# Substitutions in a nanobody against a bacterial GNAT family N-acetyltransferase

The site on this bacterial GNAT family N-acetyltransferase poses a mixed chemical problem. Aromatic and aliphatic side chains lie beside charged groups and loop backbone, so a binder has to cover nonpolar surface without stranding polar atoms. The binder here is a 119-residue nanobody. All structures and outcomes below are computed predictions, with no experimental check.

Target sequence: MKQYRIDELRPKDHEEIKAYFEERFGSSQMEGVYWIPLDPDLLDEVQAAHAECQPFYFAVVLQPTTISFEFLIRTRNRVRCDCIRYANDAQRDSIIHFADSIFETLKILT

Starting nanobody: QVQLVESGGGLVQPGGSLRLSCAASGSVFGLVAEGWYRQAPGEQRESVASMNMNGQTTYADSVKGRFTISRDNAKNTVALQMNSLKPEDTAVYYCHAEGLRRLRFVDYWGQGTQVTVSS

Predicted structure:
Amino acid sequence: MKQYRIDELRPKDHEEIKAYFEERFGSSQMEGVYWIPLDPDLLDEVQAAHAECQPFYFAVVLQPTTISFEFLIRTRNRVRCDCIRYANDAQRDSIIHFADSIFETLKILT
Amino acid sequence: QVQLVESGGGLVQPGGSLRLSCAASGSVFGLVAEGWYRQAPGEQRESVASMNMNGQTTYADSVKGRFTISRDNAKNTVALQMNSLKPEDTAVYYCHAEGLRRLRFVDYWGQGTQVTVSS
Repeated sequence: MKQYRIDELRPKDHEEIKAYFEERFGSSQMEGVYWIPLDPDLLDEVQAAHAECQPFYFAVVLQPTTISFEFLIRTRNRVRCDCIRYANDAQRDSIIHFADSIFETLKILT
Repeated sequence: QVQLVESGGGLVQPGGSLRLSCAASGSVFGLVAEGWYRQAPGEQRESVASMNMNGQTTYADSVKGRFTISRDNAKNTVALQMNSLKPEDTAVYYCHAEGLRRLRFVDYWGQGTQVTVSS
């Protein structure tokens, strides 16, 4: 599974999500893309050993009617590295809980 | 964990100034917002000022123009400059931080520092 995706966002849902992410993670250089950092104790063994690549991130992609939480875990310090890989089970569960907690807070129907 | 310690409170005359400081220690990774709340006796705790990771600030209407929040990232400190103080500003001031720990939102609070504005 490469992403956790929610379709059919209403315009007010999109506006609330955008405000929520901008207030906490700032505006991204790419419109609709937010980089969410993983704290060090959530990293896998390869990622934890790659100190120069840290911090690691996943992307949230917000479009007018959709939001995707991408499971590709990557560094912003390198384009290619063995530490760039899809989330393991613990990381994936944490990303889904992160998404669901935001939807609950904003009262978004999923 | 993040520990927050406030300093700089005290007694001041109306129209005076104080500067509060909040030192953050421990694992500061994942902090997404820092700020100040206050609570007067018999009242609920209210937001005074906040700053996100991009340095964008928000102020309560009652303090706008008089209070300024600032951050020193090298020292992991957040300060509140309080000018033109009024008796209504008398309260315990709390440092606050919101963070992500294992992708869950967590609130951290300091112990508070008393500010008293009185003749």

Numbering runs sequentially along each chain and follows no antibody scheme. Each round alters the incumbent, the best design so far, and is judged against it. At the outset, the nanobody's CDR3 supplies most of the interface, while CDR1 and CDR2 reach the target's Arg24 to Gly26 stretch and its Leu38 to Pro40 loop.

Round 1. Introduced into this binder, L103V is a large predicted setback for binding. Leu103 of CDR3 nestles among the target's Leu42, Phe58, Ser94, Ile95 and Phe98, a mostly nonpolar pocket. With valine, the binder has no reliable placement on the target. Valine is one carbon shorter and branches next to the backbone, so it probably cannot fill the same space.

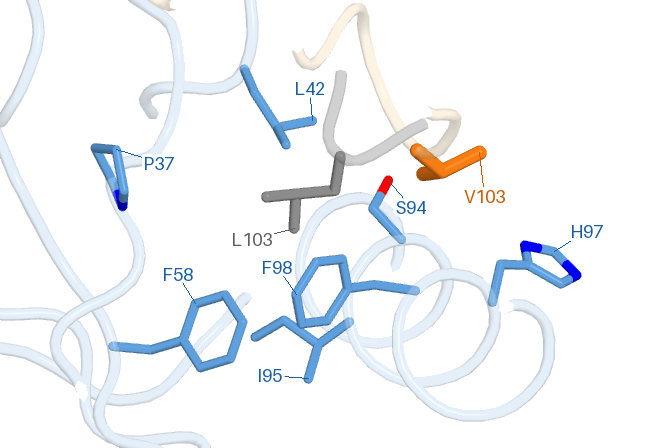
L103V, laid onto the earlier design's pose near target Leu42, Phe58, Ile95 and Phe98, with the old side chain gray, the new one orange and target residues blue. Dashes in these pictures mark polar contacts in a single prediction; the text counts only contacts that most of the models share.

Round 2. E98K+L103H is predicted to be strongly unfavorable for binding. The binder's Glu98, in CDR3, forms a salt bridge with target Arg24, and lysine would set like charges together. Histidine would put a polar ring in the pocket that holds Leu103. No dependable pose emerges, and either substitution could be responsible.

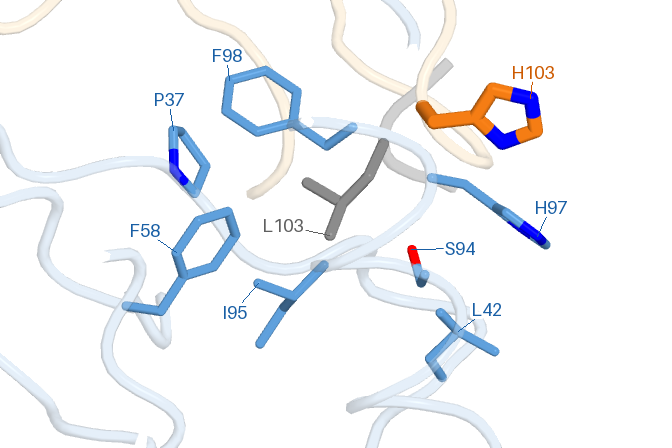
L103H beside target Leu42, Phe58, Ile95 and Phe98.

Round 3. Assessed M53E; the binder is predicted to underperform the incumbent by a wide margin. Met53 of CDR2 only grazes target Arg24. Glutamate might seem a natural partner for that arginine, but it makes no lasting contact, and the binder's Phe105 loses touch with target Phe25. These small changes do not explain so large a drop.

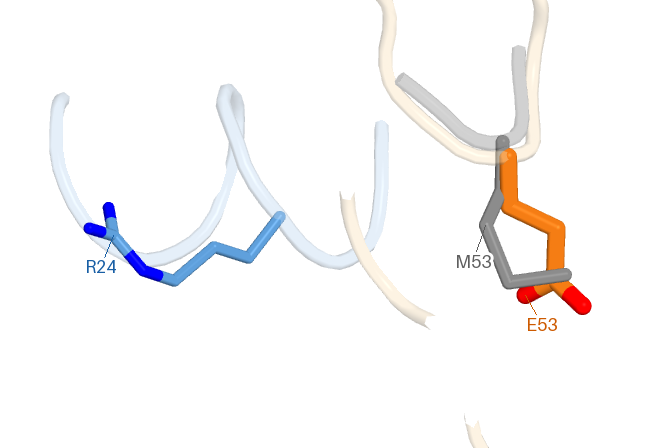
M53E beside target Arg24.

Round 4. Introduced into this binder, F29H+R102Y is predicted to be a neutral change. In CDR1, Phe29 lies against target Leu38, Asp39 and Pro40, whereas histidine meets target Pro55. In CDR3, tyrosine keeps Arg102's backbone hydrogen bond to target Asp39, but trades its salt bridge and hydrogen bond with Asp41 for packing against Asp41 and Leu42. Elsewhere the binder gains contacts with target Pro37, Asp39 and Pro40, while losing its Glu98 salt bridge and some packing against Arg24 and Ile102. Gains and losses may cancel, and the incumbent stays.

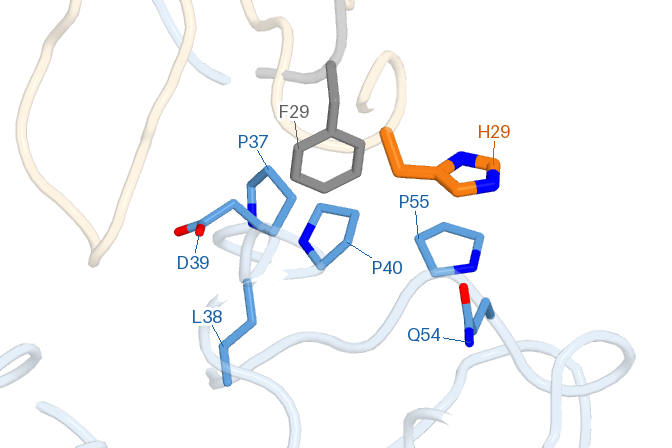
F29H beside target Leu38, Asp39, Pro40 and Pro55.

Round 5. N52D is unfavorable for predicted binding. Asn52 of CDR2 brushes target Glu22 and Glu23. Aspartate settles against Glu23, and the binder's Met53 and Asn54 gain hydrogen bonds to the nearby target backbone. The design ranks lower despite these additions, plausibly because a carboxylate now sits beside two acidic residues.

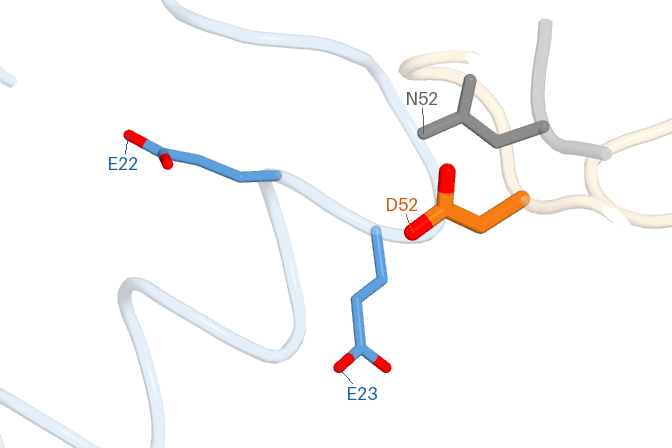
N52D beside target Glu22 and Glu23.

Round 6. Assessed L103F; the binder falls far below the incumbent in predicted binding. Phenylalanine is hydrophobic like leucine, yet the fit among target Leu42, Phe58, Ile95 and Phe98 gives way to an uncertain pose. Since both a smaller and a larger side chain fare badly on their own, the pocket appears to select for shape.

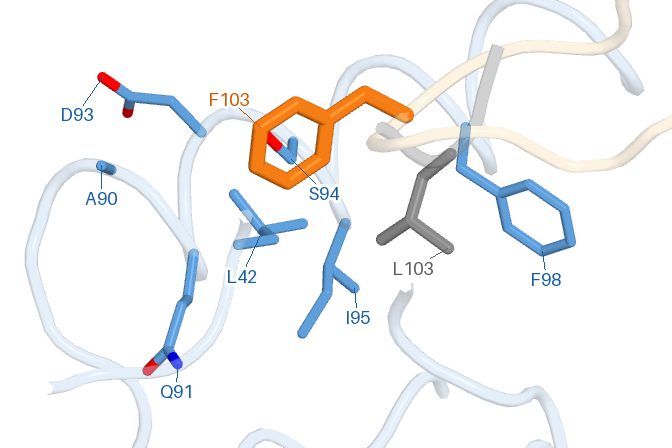
L103F, laid onto the earlier design's pose near target Leu42, Ser94, Ile95 and Phe98.

Round 7. Introduced into this binder, R101Y+L103I is a severe setback for modelled binding, with no trustworthy pose. Tyrosine removes the charge that CDR3's Arg101 pairs with target Asp41. Isoleucine keeps leucine's volume but moves the branch toward the backbone, which may spoil the pocket fit. The two effects cannot be separated here.

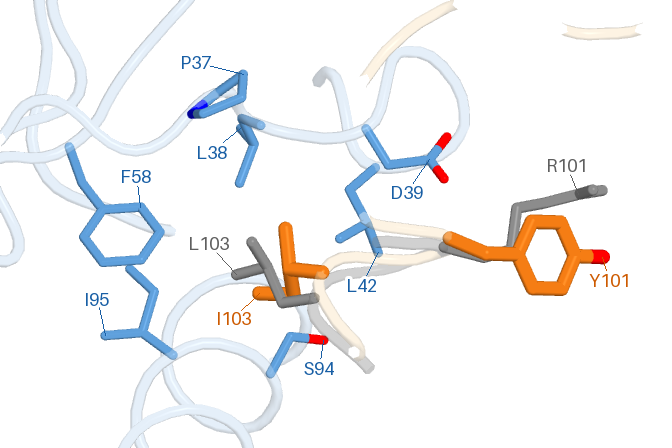
R101Y+L103I beside target Asp39, Leu42, Phe58 and Ile95.

Round 8. F29L+L103V is predicted to be highly unfavorable for binding. Leucine replaces the binder's ring against the target's Leu38 to Pro40 loop, and valine again shortens the pocket residue. The complex is not confidently modelled. L103V does this alone, so little is learned about F29L.

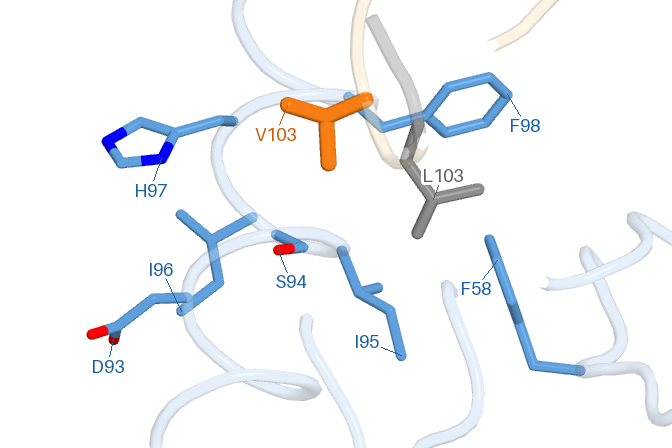
L103V, laid onto the earlier design's pose near target Phe58, Ser94, Ile95 and Phe98.

Round 9. Assessed F29A+G30I; the binder is predicted to outperform the incumbent by a large margin. Ala29 gives up Phe29's contacts with target Leu38, Asp39 and Pro40. Next door in CDR1, Gly30 has no steady contact, but isoleucine there rests against target Pro37, Leu38 and Asp39. A branched nonpolar side chain may cover this stretch better from position 30, with alanine perhaps making room, though neither substitution is tested alone. The binder's Phe105 lets go of target Phe25, as in round 3, so that contact seems dispensable. Both substitutions are carried forward.

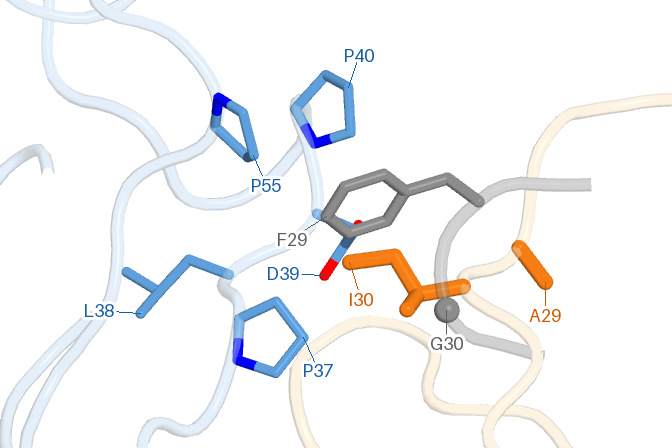
F29A+G30I beside target Pro37, Leu38, Asp39 and Pro40.

Round 10. Introduced into this binder, L103Y+F105W is a major predicted setback. Phe105 of CDR3 sits among target Tyr20, Arg24, Phe98 and Ile102, sharing Phe98 with the binder's Leu103. Both replacements add bulk and a polar group, and no convincing pose remains. Crowding is a reasonable inference, but tyrosine at 103 could account for it without the tryptophan.

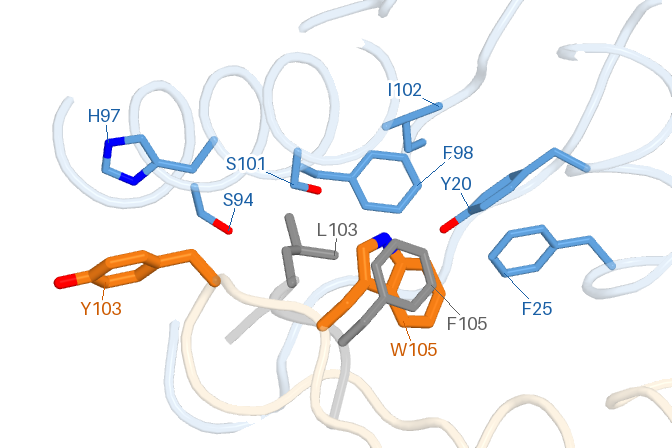
L103Y+F105W beside target Tyr20, Phe25, Phe98 and Ile102.

Round 11. L100N+R104K is very unfavorable for computed binding, and the binder's position becomes uncertain even with Leu103 intact. In CDR3, Leu100 covers target Phe25 and Phe98, while Arg104 lies along target His97 and hydrogen bonds to it. Asparagine offers a polar amide to the aromatic pair, and lysine keeps the charge but lacks the flat guanidinium group. Either loss may matter.

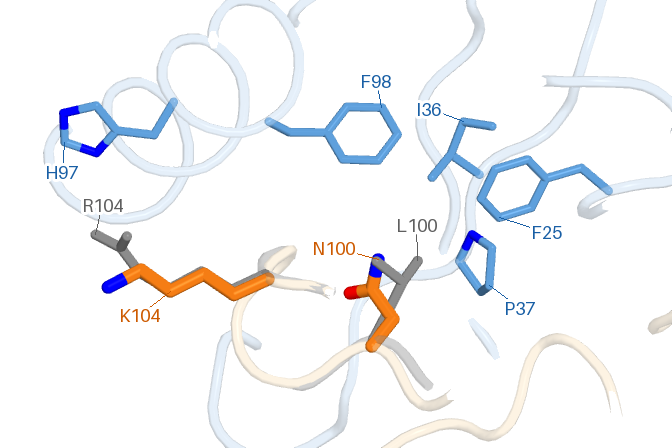
L100N+R104K beside target Phe25, His97 and Phe98.

Round 12. Assessed L103F+F105I; the binder is expected to bind far less well than the incumbent. The ring at binder position 105, beside target Tyr20 and Phe98, disappears, and a ring appears at the pocket position. No credible pose results. Shrinking one residue evidently does not offset enlarging the other, consistent with L103F alone in round 6.

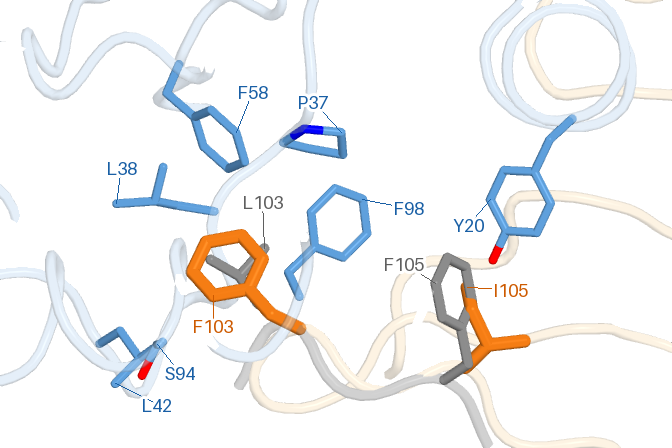
L103F+F105I beside target Tyr20, Leu42, Phe58 and Phe98.

Round 13. Introduced into this binder, which now carries Ala29 and Ile30, L103V is again a large predicted setback. Leucine's contacts with target Leu42, Phe58, Ser94, Ile95 and Phe98 are replaced by an unresolved pose. The improved CDR1 apparently cannot make up for an underfilled pocket.

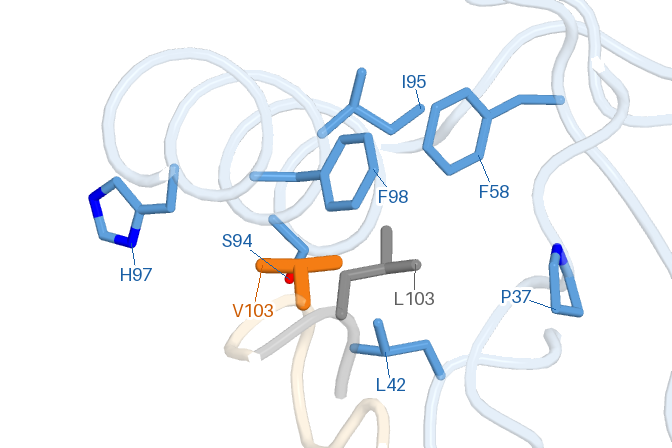
L103V beside target Leu42, Phe58, Ile95 and Phe98.

Round 14. N54K is favorable for predicted binding. Asn54 of CDR2 lies against target Gly26. Lysine keeps that contact and adds a hydrogen bond to the backbone of target Ser27, while the binder's Asn52 closes on target Glu23. The longer side chain probably reaches a carbonyl more easily, and its positive charge may suit the region near target Glu22 and Glu23. Lys54 joins the incumbent.

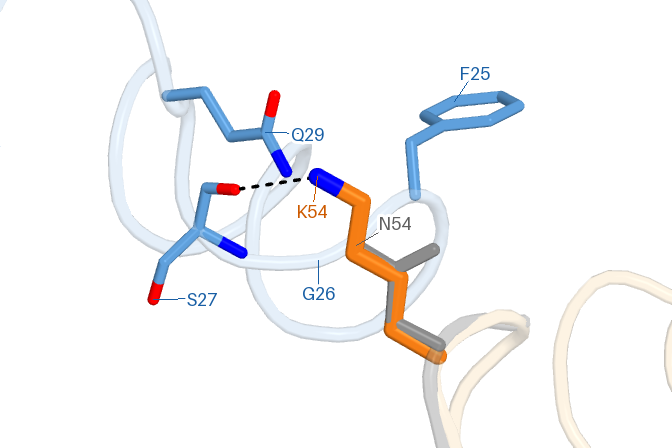
N54K beside target Phe25, Gly26 and Ser27.

Round 15. Assessed R101S+R102Q; the binder is predicted to perform like the incumbent. Serine gives up Arg101's salt bridge with target Asp41 and only skims Asp39. Glutamine loses Arg102's hydrogen bond to the Asp41 backbone but keeps its own backbone bond to Asp39, as tyrosine does in round 4. These CDR3 charges seem to contribute little, which points suspicion toward L103I in round 7. The incumbent keeps both arginines.

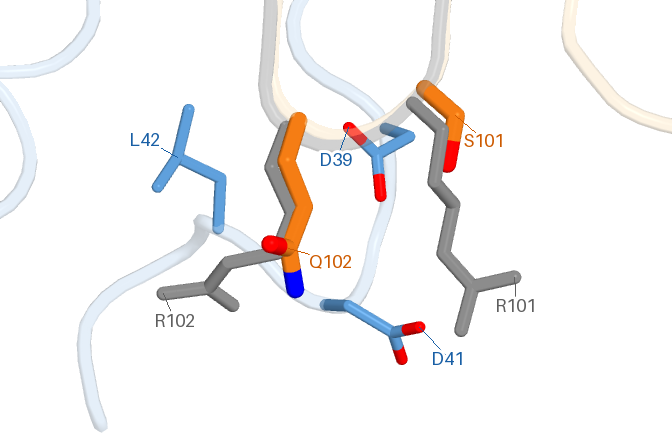
R101S+R102Q beside target Asp39, Asp41 and Leu42.

Round 16. Introduced into this binder, E98K+L103F is a steep setback for predicted binding. The pair removes the binder's salt bridge to target Arg24 and places a ring in the leucine pocket, leaving no well-defined pose. L103F is enough to do that in round 6, so the cost of reversing the charge remains unknown.

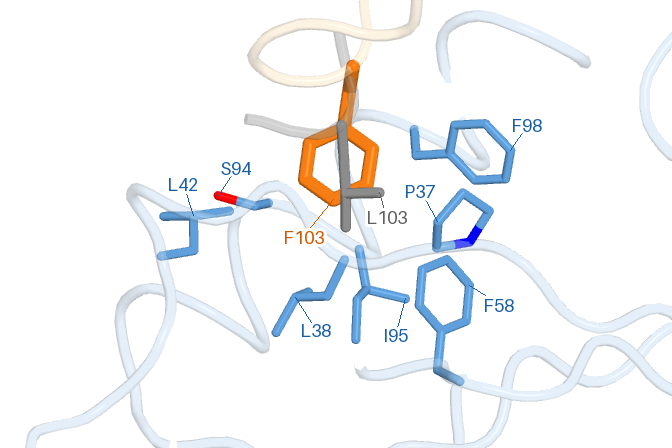
L103F beside target Leu42, Phe58, Ile95 and Phe98.

Round 17. A33N+Q56E is predicted to be favorable for binding. Ala33 of CDR1 scarcely reaches target Glu23, whereas asparagine hydrogen bonds to its backbone. In CDR2, glutamate preserves Gln56's hydrogen bond to the backbone of target Ser27 and adds one to the serine side chain, whose hydroxyl suits a carboxylate partner. The binder's Asn52 loses its packing against Glu23. The new bonds probably outweigh that loss, although neither substitution can be credited alone. Both are kept.

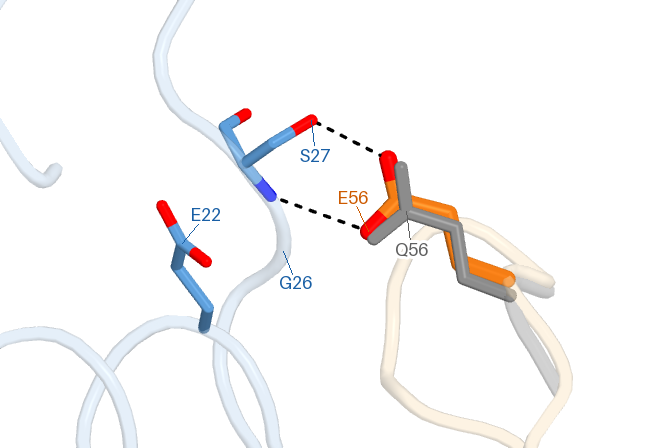
Q56E beside target Glu22, Gly26 and Ser27.

The best design overall carries F29A+G30I+A33N+N54K+Q56E, with CDR3 unchanged. Its predicted binding is far better than that of the starting nanobody, and its interface is confidently modelled.

Final nanobody: QVQLVESGGGLVQPGGSLRLSCAASGSVAILVNEGWYRQAPGEQRESVASMNMKGETTYADSVKGRFTISRDNAKNTVALQMNSLKPEDTAVYYCHAEGLRRLRFVDYWGQGTQVTVSS

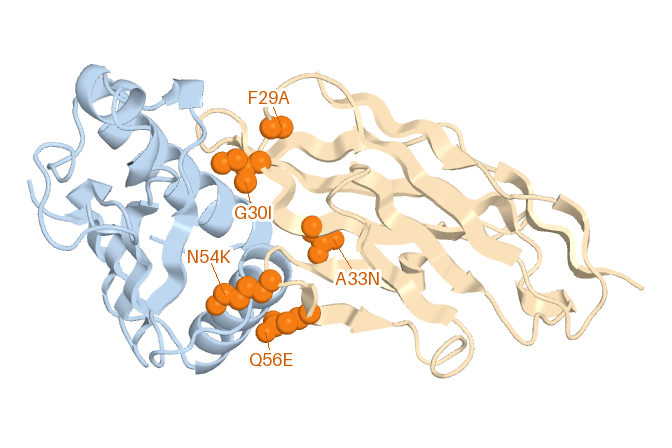
The whole final complex, with the target pale blue, the binder pale orange and the side chains that differ from the start as orange spheres.

For this target, the predictions favor a nonpolar CDR3 core, above all leucine at binder position 103 in the pocket of target Leu42, Phe58, Ser94, Ile95 and Phe98. Around it, the binder's Leu100 and Phe105 flank target Phe98, Arg104 meets His97, and Glu98 pairs with Arg24. These are sensible to retain, though each is changed only in combination. Binder positions 101 and 102 look more tolerant, with the backbone bond from 102 to target Asp39 persisting across different side chains.

Outside that core, the predictions favor the binder's Ala29 with Ile30, the isoleucine covering target Pro37 to Asp39. They also favor polar side chains that reach the target's Glu23 and Ser27: lysine at binder position 54, and asparagine at 33 together with glutamate at 56. They disfavor acidic residues at binder position 52, beside target Glu22 and Glu23, and at 53, where the final design's methionine lies against target Phe25 and Pro37. Most consistently, they disfavor shortening or enlarging the binder's Leu103.